Side-chain changes in an antibody against a Gracilimonas helix-turn-helix protein

The target was a helix-turn-helix domain-containing protein from Gracilimonas, or possibly one domain of it: MKYDAELLEATSIVIRRLREEKGFSQEELAAQSGLSRSMIDRTERRERLPSLDVFLKLAPALETKASAIVSLIEKELEKKEGD

The starting binder was an antibody Fv: VH: QVQLQESGPGLVKPSETLSLTCTVSGGSISRDNQIYGWIRQPPGKGLEWIGSINLRGFTTYNPSLKSRVTISVDTSKNQFSLKMNSMTAADTAVYYCARTQYYSIYSSYGGGARAFAYWGQGTLVTVSS VL: QSALTQPPSVSGAPGQRVAISCTGSSADNGILGPIHWYQQLPRTAPKLLIYGGNKRPSGVPDRFSGSQSGTSASLVITGLQPEDEADYFCQSRDLYRLYYVFGTGTKVTVL

Backbone model:
Amino acid sequence: MKYDAELLEATSIVIRRLREEKGFSQEELAAQSGLSRSMIDRTERRERLPSLDVFLKLAPALETKASAIVSLIEKELEKKEGD
Amino acid sequence: QVQLQESGPGLVKPSETLSLTCTVSGGSISRDNQIYGWIRQPPGKGLEWIGSINLRGFTTYNPSLKSRVTISVDTSKNQFSLKMNSMTAADTAVYYCARTQYYSIYSSYGGGARAFAYWGQGTLVTVSS
Amino acid sequence: QSALTQPPSVSGAPGQRVAISCTGSSADNGILGPIHWYQQLPRTAPKLLIYGGNKRPSGVPDRFSGSQSGTSASLVITGLQPEDEADYFCQSRDLYRLYYVFGTGTKVTVL
């Protein structure tokens, strides 16, 4: 199943931005979230969309809630539509 | 004990560039994964966040100041710096450097927050002809 | 510009209770992180007073307490003392643009 390219891009932008703001490498975020580095890298390279379970693990490591991450993704999608 | 100290000129002429440095002691920018910020306060007024930087050089800026502000970090000297172009009288303020502390404040899903727990004494910068 | 609004001043007599509100602006995309509070005594740097909405750092007396619901927060000082006369600032983070935002500030006067 293919994911929407805009959704993949918005998710990548949000996760990378939050990770970099926290000062984490992909390896450090993986360790902090209990996910593989490959999962984070593929998310940021727009190759995979995280499942709900993955968002629930990422959010605490990124010092936020999964619902906030989804809201940030929605805002990123709105920004692209306004262009 | 982490301590921060601002250094730089106290007087800047209009249209010139302010350059300030914050020296961190009792801690390490490269090892303490925190956020380092510049905050200013005009005399008798409130606090205004200027911008922040982390150990990897990731910067964020106040959108009203972004066009004329650059923040940099030198982890080998344990310092971070502020440059602000095109200074005017409205930029006269006490300039603070500050560092966050990470706190774990969320439940079983983890998480946390960073609050500015460490501040320099502040340095008054006057913009005057 | 500031997304966090506070009353300009509050006052109380020694021993009384004062409360300071901090209200986040919904016009600013509305995703604010935890609210922190700082005390600024005259001619000194701000000092962290409350973090994460309601937690006290070591050394802060328990007469200071905080609460947060959504983008709104309150700082309460019970048993007001003369040394509590200061400016108080709330602060949060815009999670979308990664900005730090200070509140407008409240001067507490002890009568």

Binder residues are marked HC (heavy chain) or LC (light chain) and numbered sequentially along each chain; unmarked residues belong to the target. All structures and binding outcomes were computed, not measured.

The site included a helix ending in E20, E21 and K22, the following loop at G23, a loop from E63 to K65, and a helix carrying L72 and K75. HC N33, HC N54 and HC R56 hydrogen-bonded to the backbone from E20 to G23, while HC R114 formed a salt bridge with E63. The starting design served as the first lead.

The first variant combined HC A113->V and LC Y100->R. The alanine had no steady target contact, and the tyrosine only grazed E21. Predicted binding was essentially unchanged, and neither change was kept. The valine also lacked steady contact, while the arginine formed a salt bridge with E21. That glutamate already paired with LC R93, so a second positive partner may have added little.

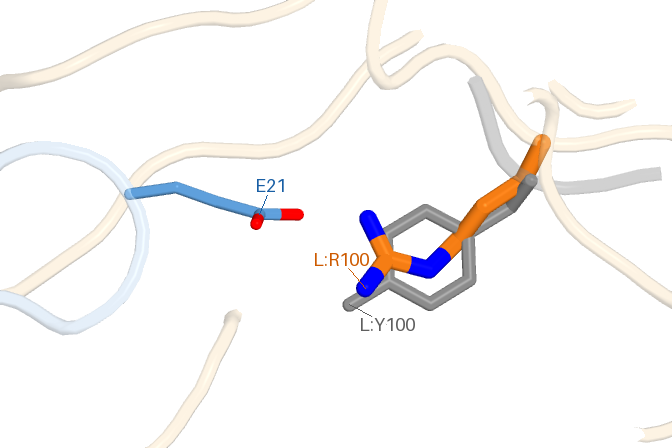
LC Y100->R beside E21, with the old side chain in gray, the new one in orange and the target in blue. Throughout, dashed lines are the polar contacts of just the one model drawn; only those that persist from model to model count as bonds in the text.

HC G110->Y replaced a CDR-H3 glycine that lay lightly against P60. The variant was predicted to bind about as well as the current lead and was set aside. The new ring rested on T64, but LC I31 lost contact with S71, perhaps offsetting the gain.

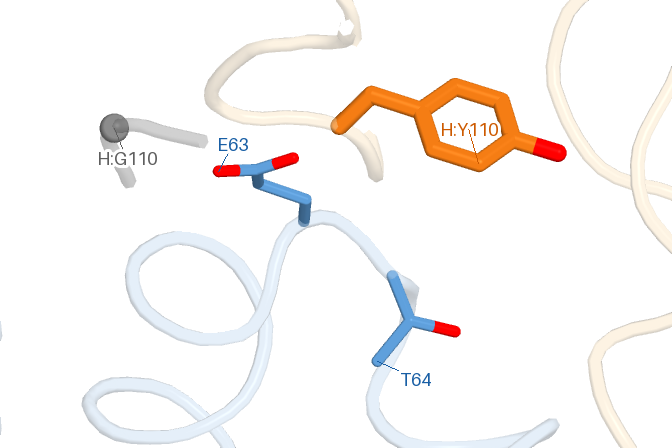
HC G110->Y with E63 and T64, the old binder laid onto the new pose.

Next came HC I35->H with HC Y109->F. The isoleucine had brushed E21, and the tyrosine had lain against target L56. The pair was predicted to impair binding and was dropped. The histidine hydrogen-bonded to both the side chain and backbone of E21, but the phenylalanine merely skimmed T64. The new bonds may not have repaid the lost hydrophobic contact with L56.

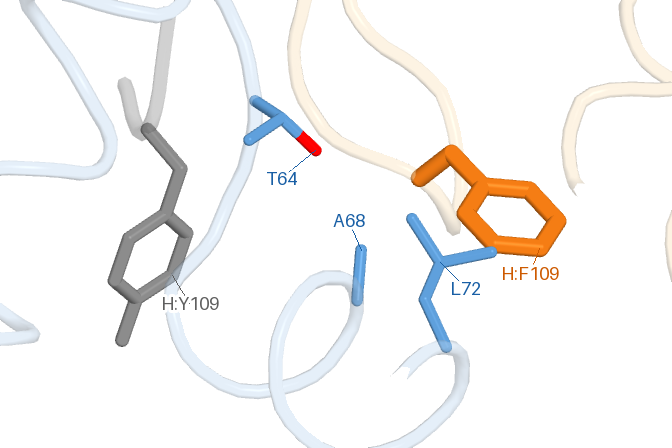
HC Y109->F with T64, A68 and L72, the old binder laid onto the new pose.

HC N54->D, HC G110->K and LC R93->I were tried together. The asparagine had bonded to the backbone of E20 and E21, the glycine had grazed P60, and the arginine had paired with E21 close to the like-charged K22. This variant was expected to be a far weaker binder and was discarded. It could not be placed reliably on the target. Aspartate lacks asparagine's amide hydrogens and would bring negative charge toward two glutamates, a plausible but unisolated cause.

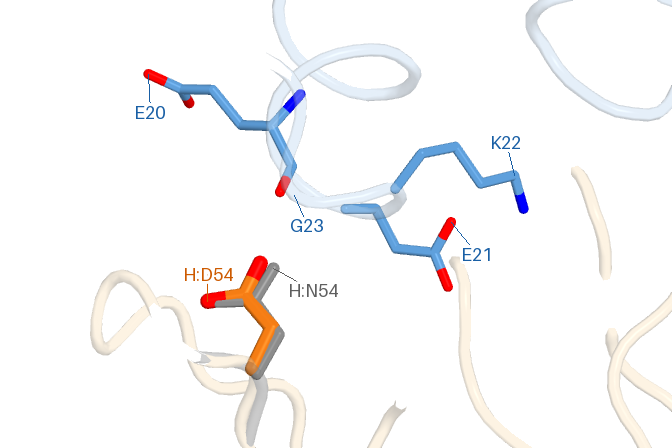
HC N54->D near E20 through G23, the variant laid onto the earlier pose.

Another variant joined HC G110->Y, HC A113->V and LC R93->F. The glycine and alanine had made little or no contact, whereas the arginine had its salt bridge to E21. Predicted binding was improved, and this became the current lead. HC Y110 covered T64 and K65, HC V113 brushed E63, and LC F93 lay against E21, which gained a hydrogen bond from LC Y100. Removing a positive charge near K22 while retaining contact with E21 may have helped, although the phenylalanine was not tested alone.

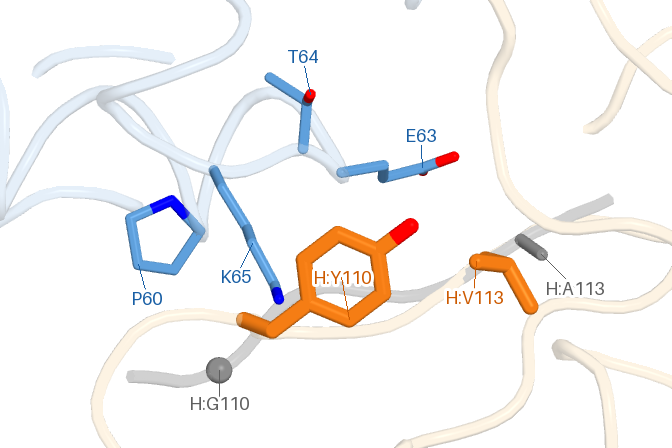
HC G110->Y and HC A113->V with P60, E63, T64 and K65.

HC N54->D was then combined with HC Y110->R and LC F93->A. These replaced the backbone-bonding asparagine, the ring on T64 and K65, and the ring on E21. The variant was predicted to bind far worse, so the current lead stood. No dependable pose emerged. The aspartate was again suspect, but an arginine near K65 and the loss of both rings could also have contributed.

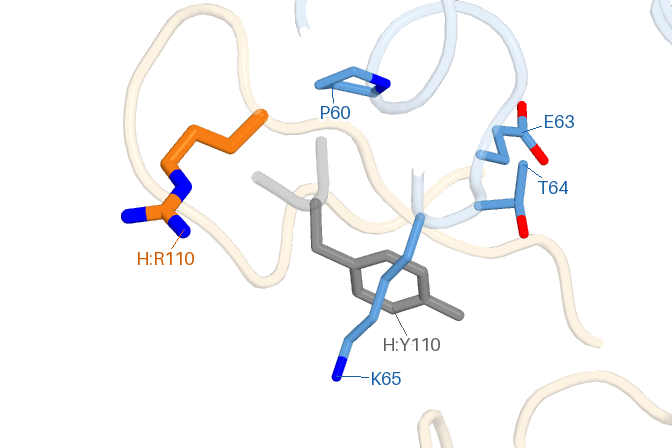
HC Y110->R near P60 and E63 through K65, the variant laid onto the earlier pose.

HC L55->H and LC L95->M replaced two leucines, the first just reaching G23 and the second touching T64 and L72. Together they were predicted to improve binding, and both were carried forward. The histidine settled against G23, while the methionine kept L72 but left T64. A flat ring may suit the exposed backbone at a glycine, and flexible methionine may fit the helix surface, but their contributions could not be separated.

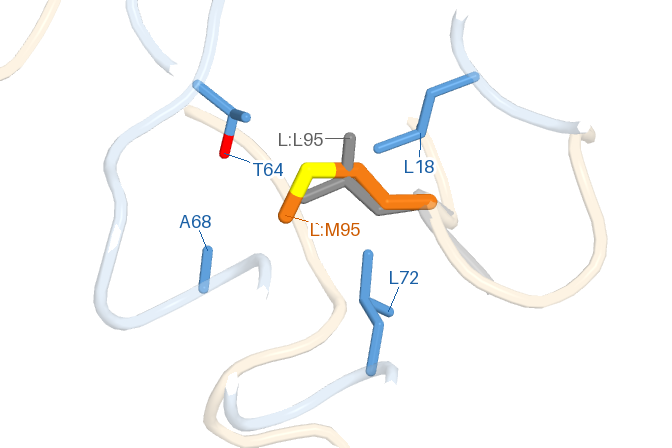
LC L95->M with L18, T64, A68 and L72.

HC Y109->G removed a ring that by then made only glancing contact with P60, T64 and K65. The result was expected to be a stronger binder and became the current lead. The glycine barely reached T64 and K65, so new contacts did not explain the gain. Less bulk or greater backbone freedom may have let CDR-H3 sit more comfortably.

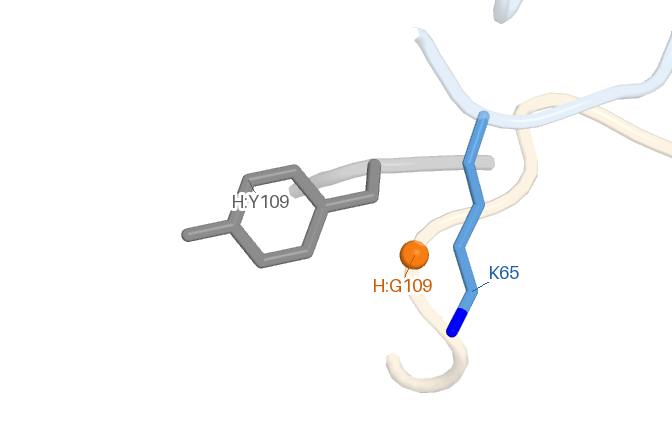
HC Y109->G beside K65.

The next variant carried HC R56->Y, HC S108->L and LC Y100->M. The arginine had bonded to the G23 backbone, touched S25 and paired with E28; the serine had skimmed K65; and the tyrosine had hydrogen-bonded to E21. Predicted binding was sharply reduced, and the changes were rejected. The pose was too uncertain to interpret, but the replacements could supply neither the E28 salt bridge nor the hydroxyl bond to E21.

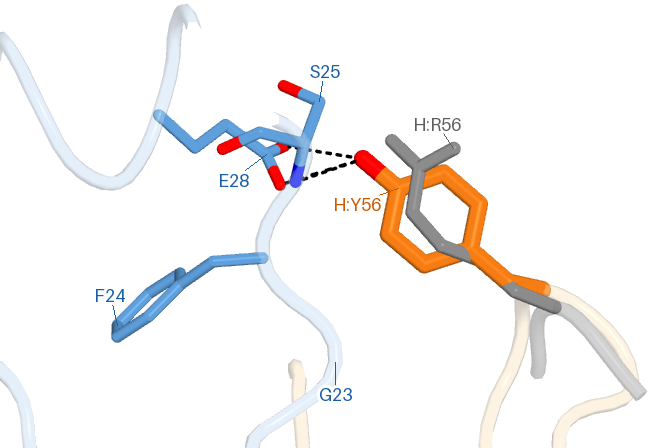
HC R56->Y with G23, F24, S25 and E28.

HC Y110->H and LC Y96->L altered two tyrosines. The first had covered E63, T64 and K65, and the second had touched L72, K75 and E76, hydrogen-bonding to the glutamate. The variant was predicted to bind worse and was not kept. The histidine moved to Q32, S33 and G34, bonding to the Q32 backbone, while the leucine touched only S71. Smaller side chains apparently held the original patches less well.

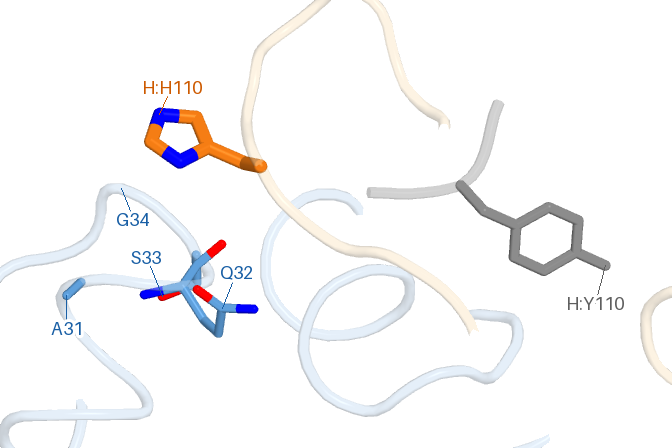
HC Y110->H with A31 through G34, the old binder laid onto the new pose.

HC F58->W, LC F93->I and LC L98->I changed three residues that touched E21, with HC F58 also reaching E20 and LC L98 reaching R17. The combination was predicted to impair binding severely and was abandoned. LC I98 retained both contacts, but the tryptophan kept only E20, LC I93 scarcely reached E21, and HC N54 lost its bond to the E21 backbone. Shape around this glutamate seemed to matter more than hydrophobicity alone.

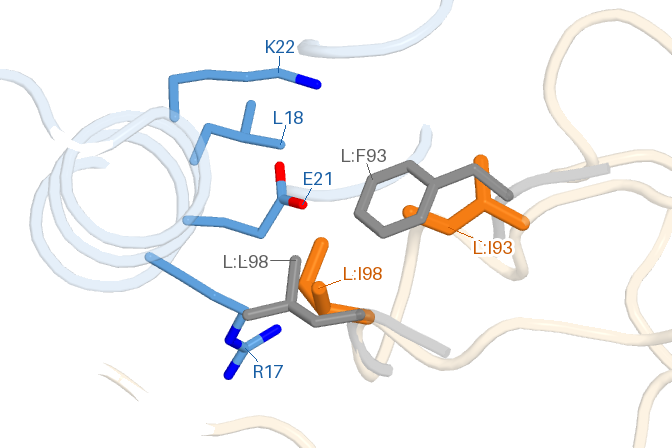
LC L98->I and LC F93->I with R17, L18, E21 and K22.

HC N33->D, HC G109->Q and HC G112->K followed. The asparagine had bonded to the K22 backbone and touched G23, while the glycines had grazed T64 and K65, and P60 and E63, respectively. A much weaker binder was expected, and the current lead remained. The lysine hydrogen-bonded to K22 and the glutamine brushed Q32 and P60. The aspartate lost the backbone bond and sat near E28, where repulsion probably added to the cost.

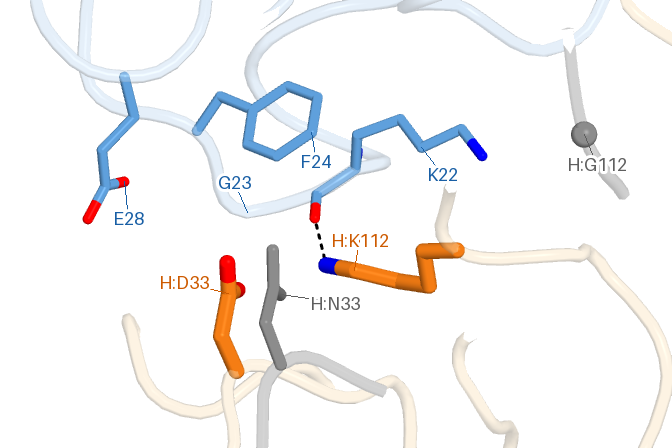
HC N33->D and HC G112->K with K22, G23, F24 and E28.

HC N54->M changed only the asparagine bonded to the backbone of E20 and E21. Predicted binding fell steeply, and the asparagine stayed. The variant had no well-defined pose. Neither methionine nor aspartate can donate a side-chain hydrogen bond to the carbonyls at a helix end, which may explain all three variants at this position.

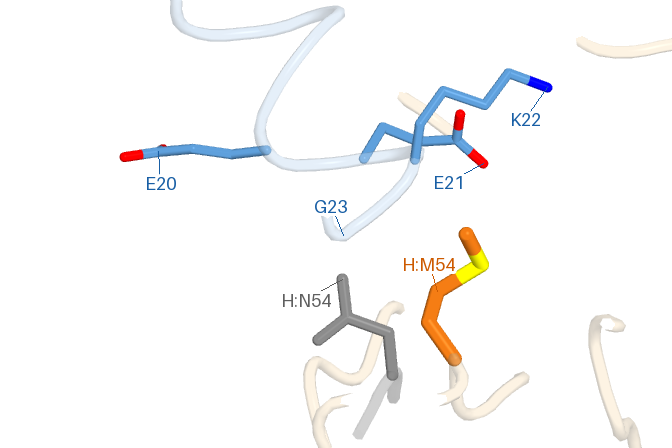
HC N54->M with E20, E21, K22 and G23.

HC R56->K was paired with HC Y102->G. The arginine had engaged G23, S25 and E28, and the tyrosine had rested on E63. The variant was predicted to bind much worse and was dropped. Lysine preserved the G23 bond and E28 salt bridge but not the S25 contact; glycine made no steady contact, and HC N33 lost its hold on K22 and G23. Losing the ring, the broader arginine group or both may have loosened the interface.

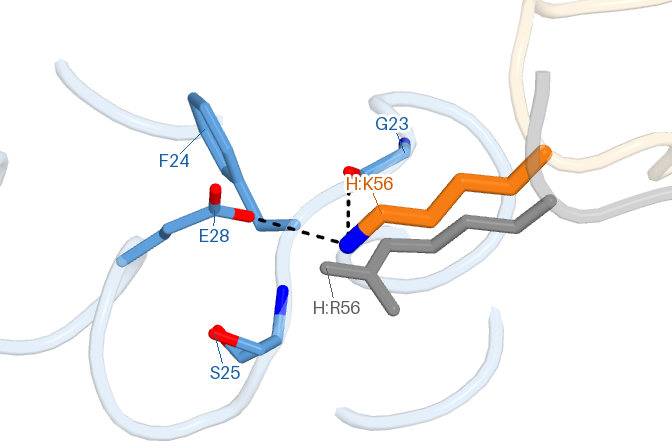
HC R56->K with G23, F24, S25 and E28.

HC F58->V, HC Y110->G and HC G112->H replaced the ring on E20 and E21, the ring on E63 through K65, and a glycine grazing P60 and E63. Predicted binding was greatly reduced, and none was retained. The valine only brushed E20, and HC G110 only brushed P60 and A61. The histidine hydrogen-bonded to Q32, apparently too little to replace two aromatic contacts.

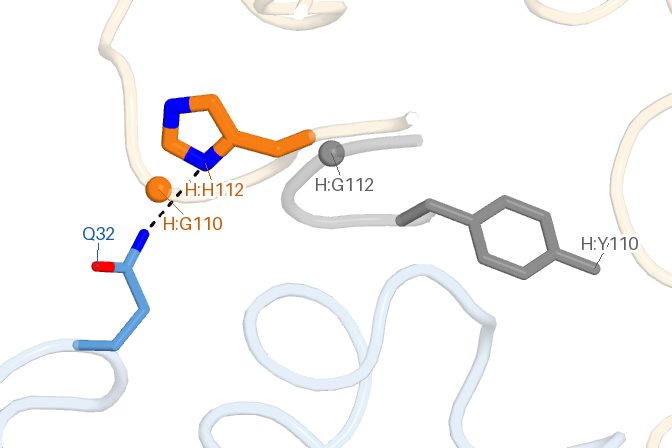
HC Y110->G and HC G112->H with Q32, the old binder laid onto the new pose.

The best design carried HC L55->H, HC Y109->G, HC G110->Y, HC A113->V, LC R93->F and LC L95->M, and was predicted to bind far better than the start: VH: QVQLQESGPGLVKPSETLSLTCTVSGGSISRDNQIYGWIRQPPGKGLEWIGSINHRGFTTYNPSLKSRVTISVDTSKNQFSLKMNSMTAADTAVYYCARTQYYSIYSSGYGGVRAFAYWGQGTLVTVSS VL: QSALTQPPSVSGAPGQRVAISCTGSSADNGILGPIHWYQQLPRTAPKLLIYGGNKRPSGVPDRFSGSQSGTSASLVITGLQPEDEADYFCQSFDMYRLYYVFGTGTKVTVL

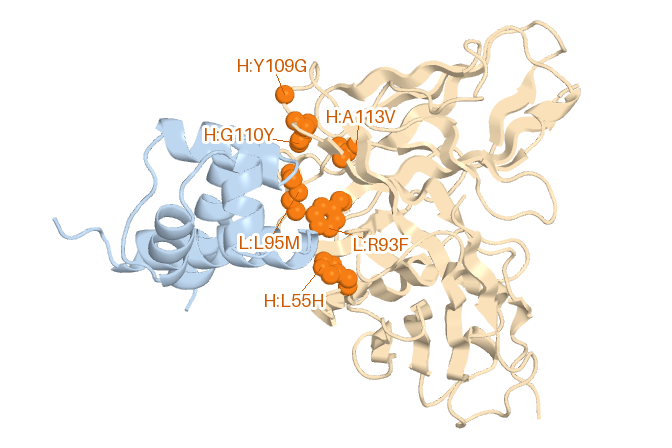
The final complex, with the target in pale blue, the binder in pale orange and the changed side chains as orange spheres.

The predictions favored a binder that hydrogen-bonded to the backbone from E20 to G23. Asparagine at HC 54 had the clearest support, accompanied by HC N33 and by HC R56, which also paired with E28. Around E21, they favored the rings of HC F58 and LC F93 and the hydroxyl of LC Y100. The E63 loop suited HC Y102, HC Y110 and the positive HC R114, with glycine preferred to tyrosine at HC 109. The helix bearing L72 suited LC M95 and LC Y96. Most of these preferences came from grouped changes and remain tentative. The features to avoid were acidic side chains near E20, E21 and E28, the loss of backbone-directed hydrogen bond donors, and smaller replacements for well-seated aromatic rings.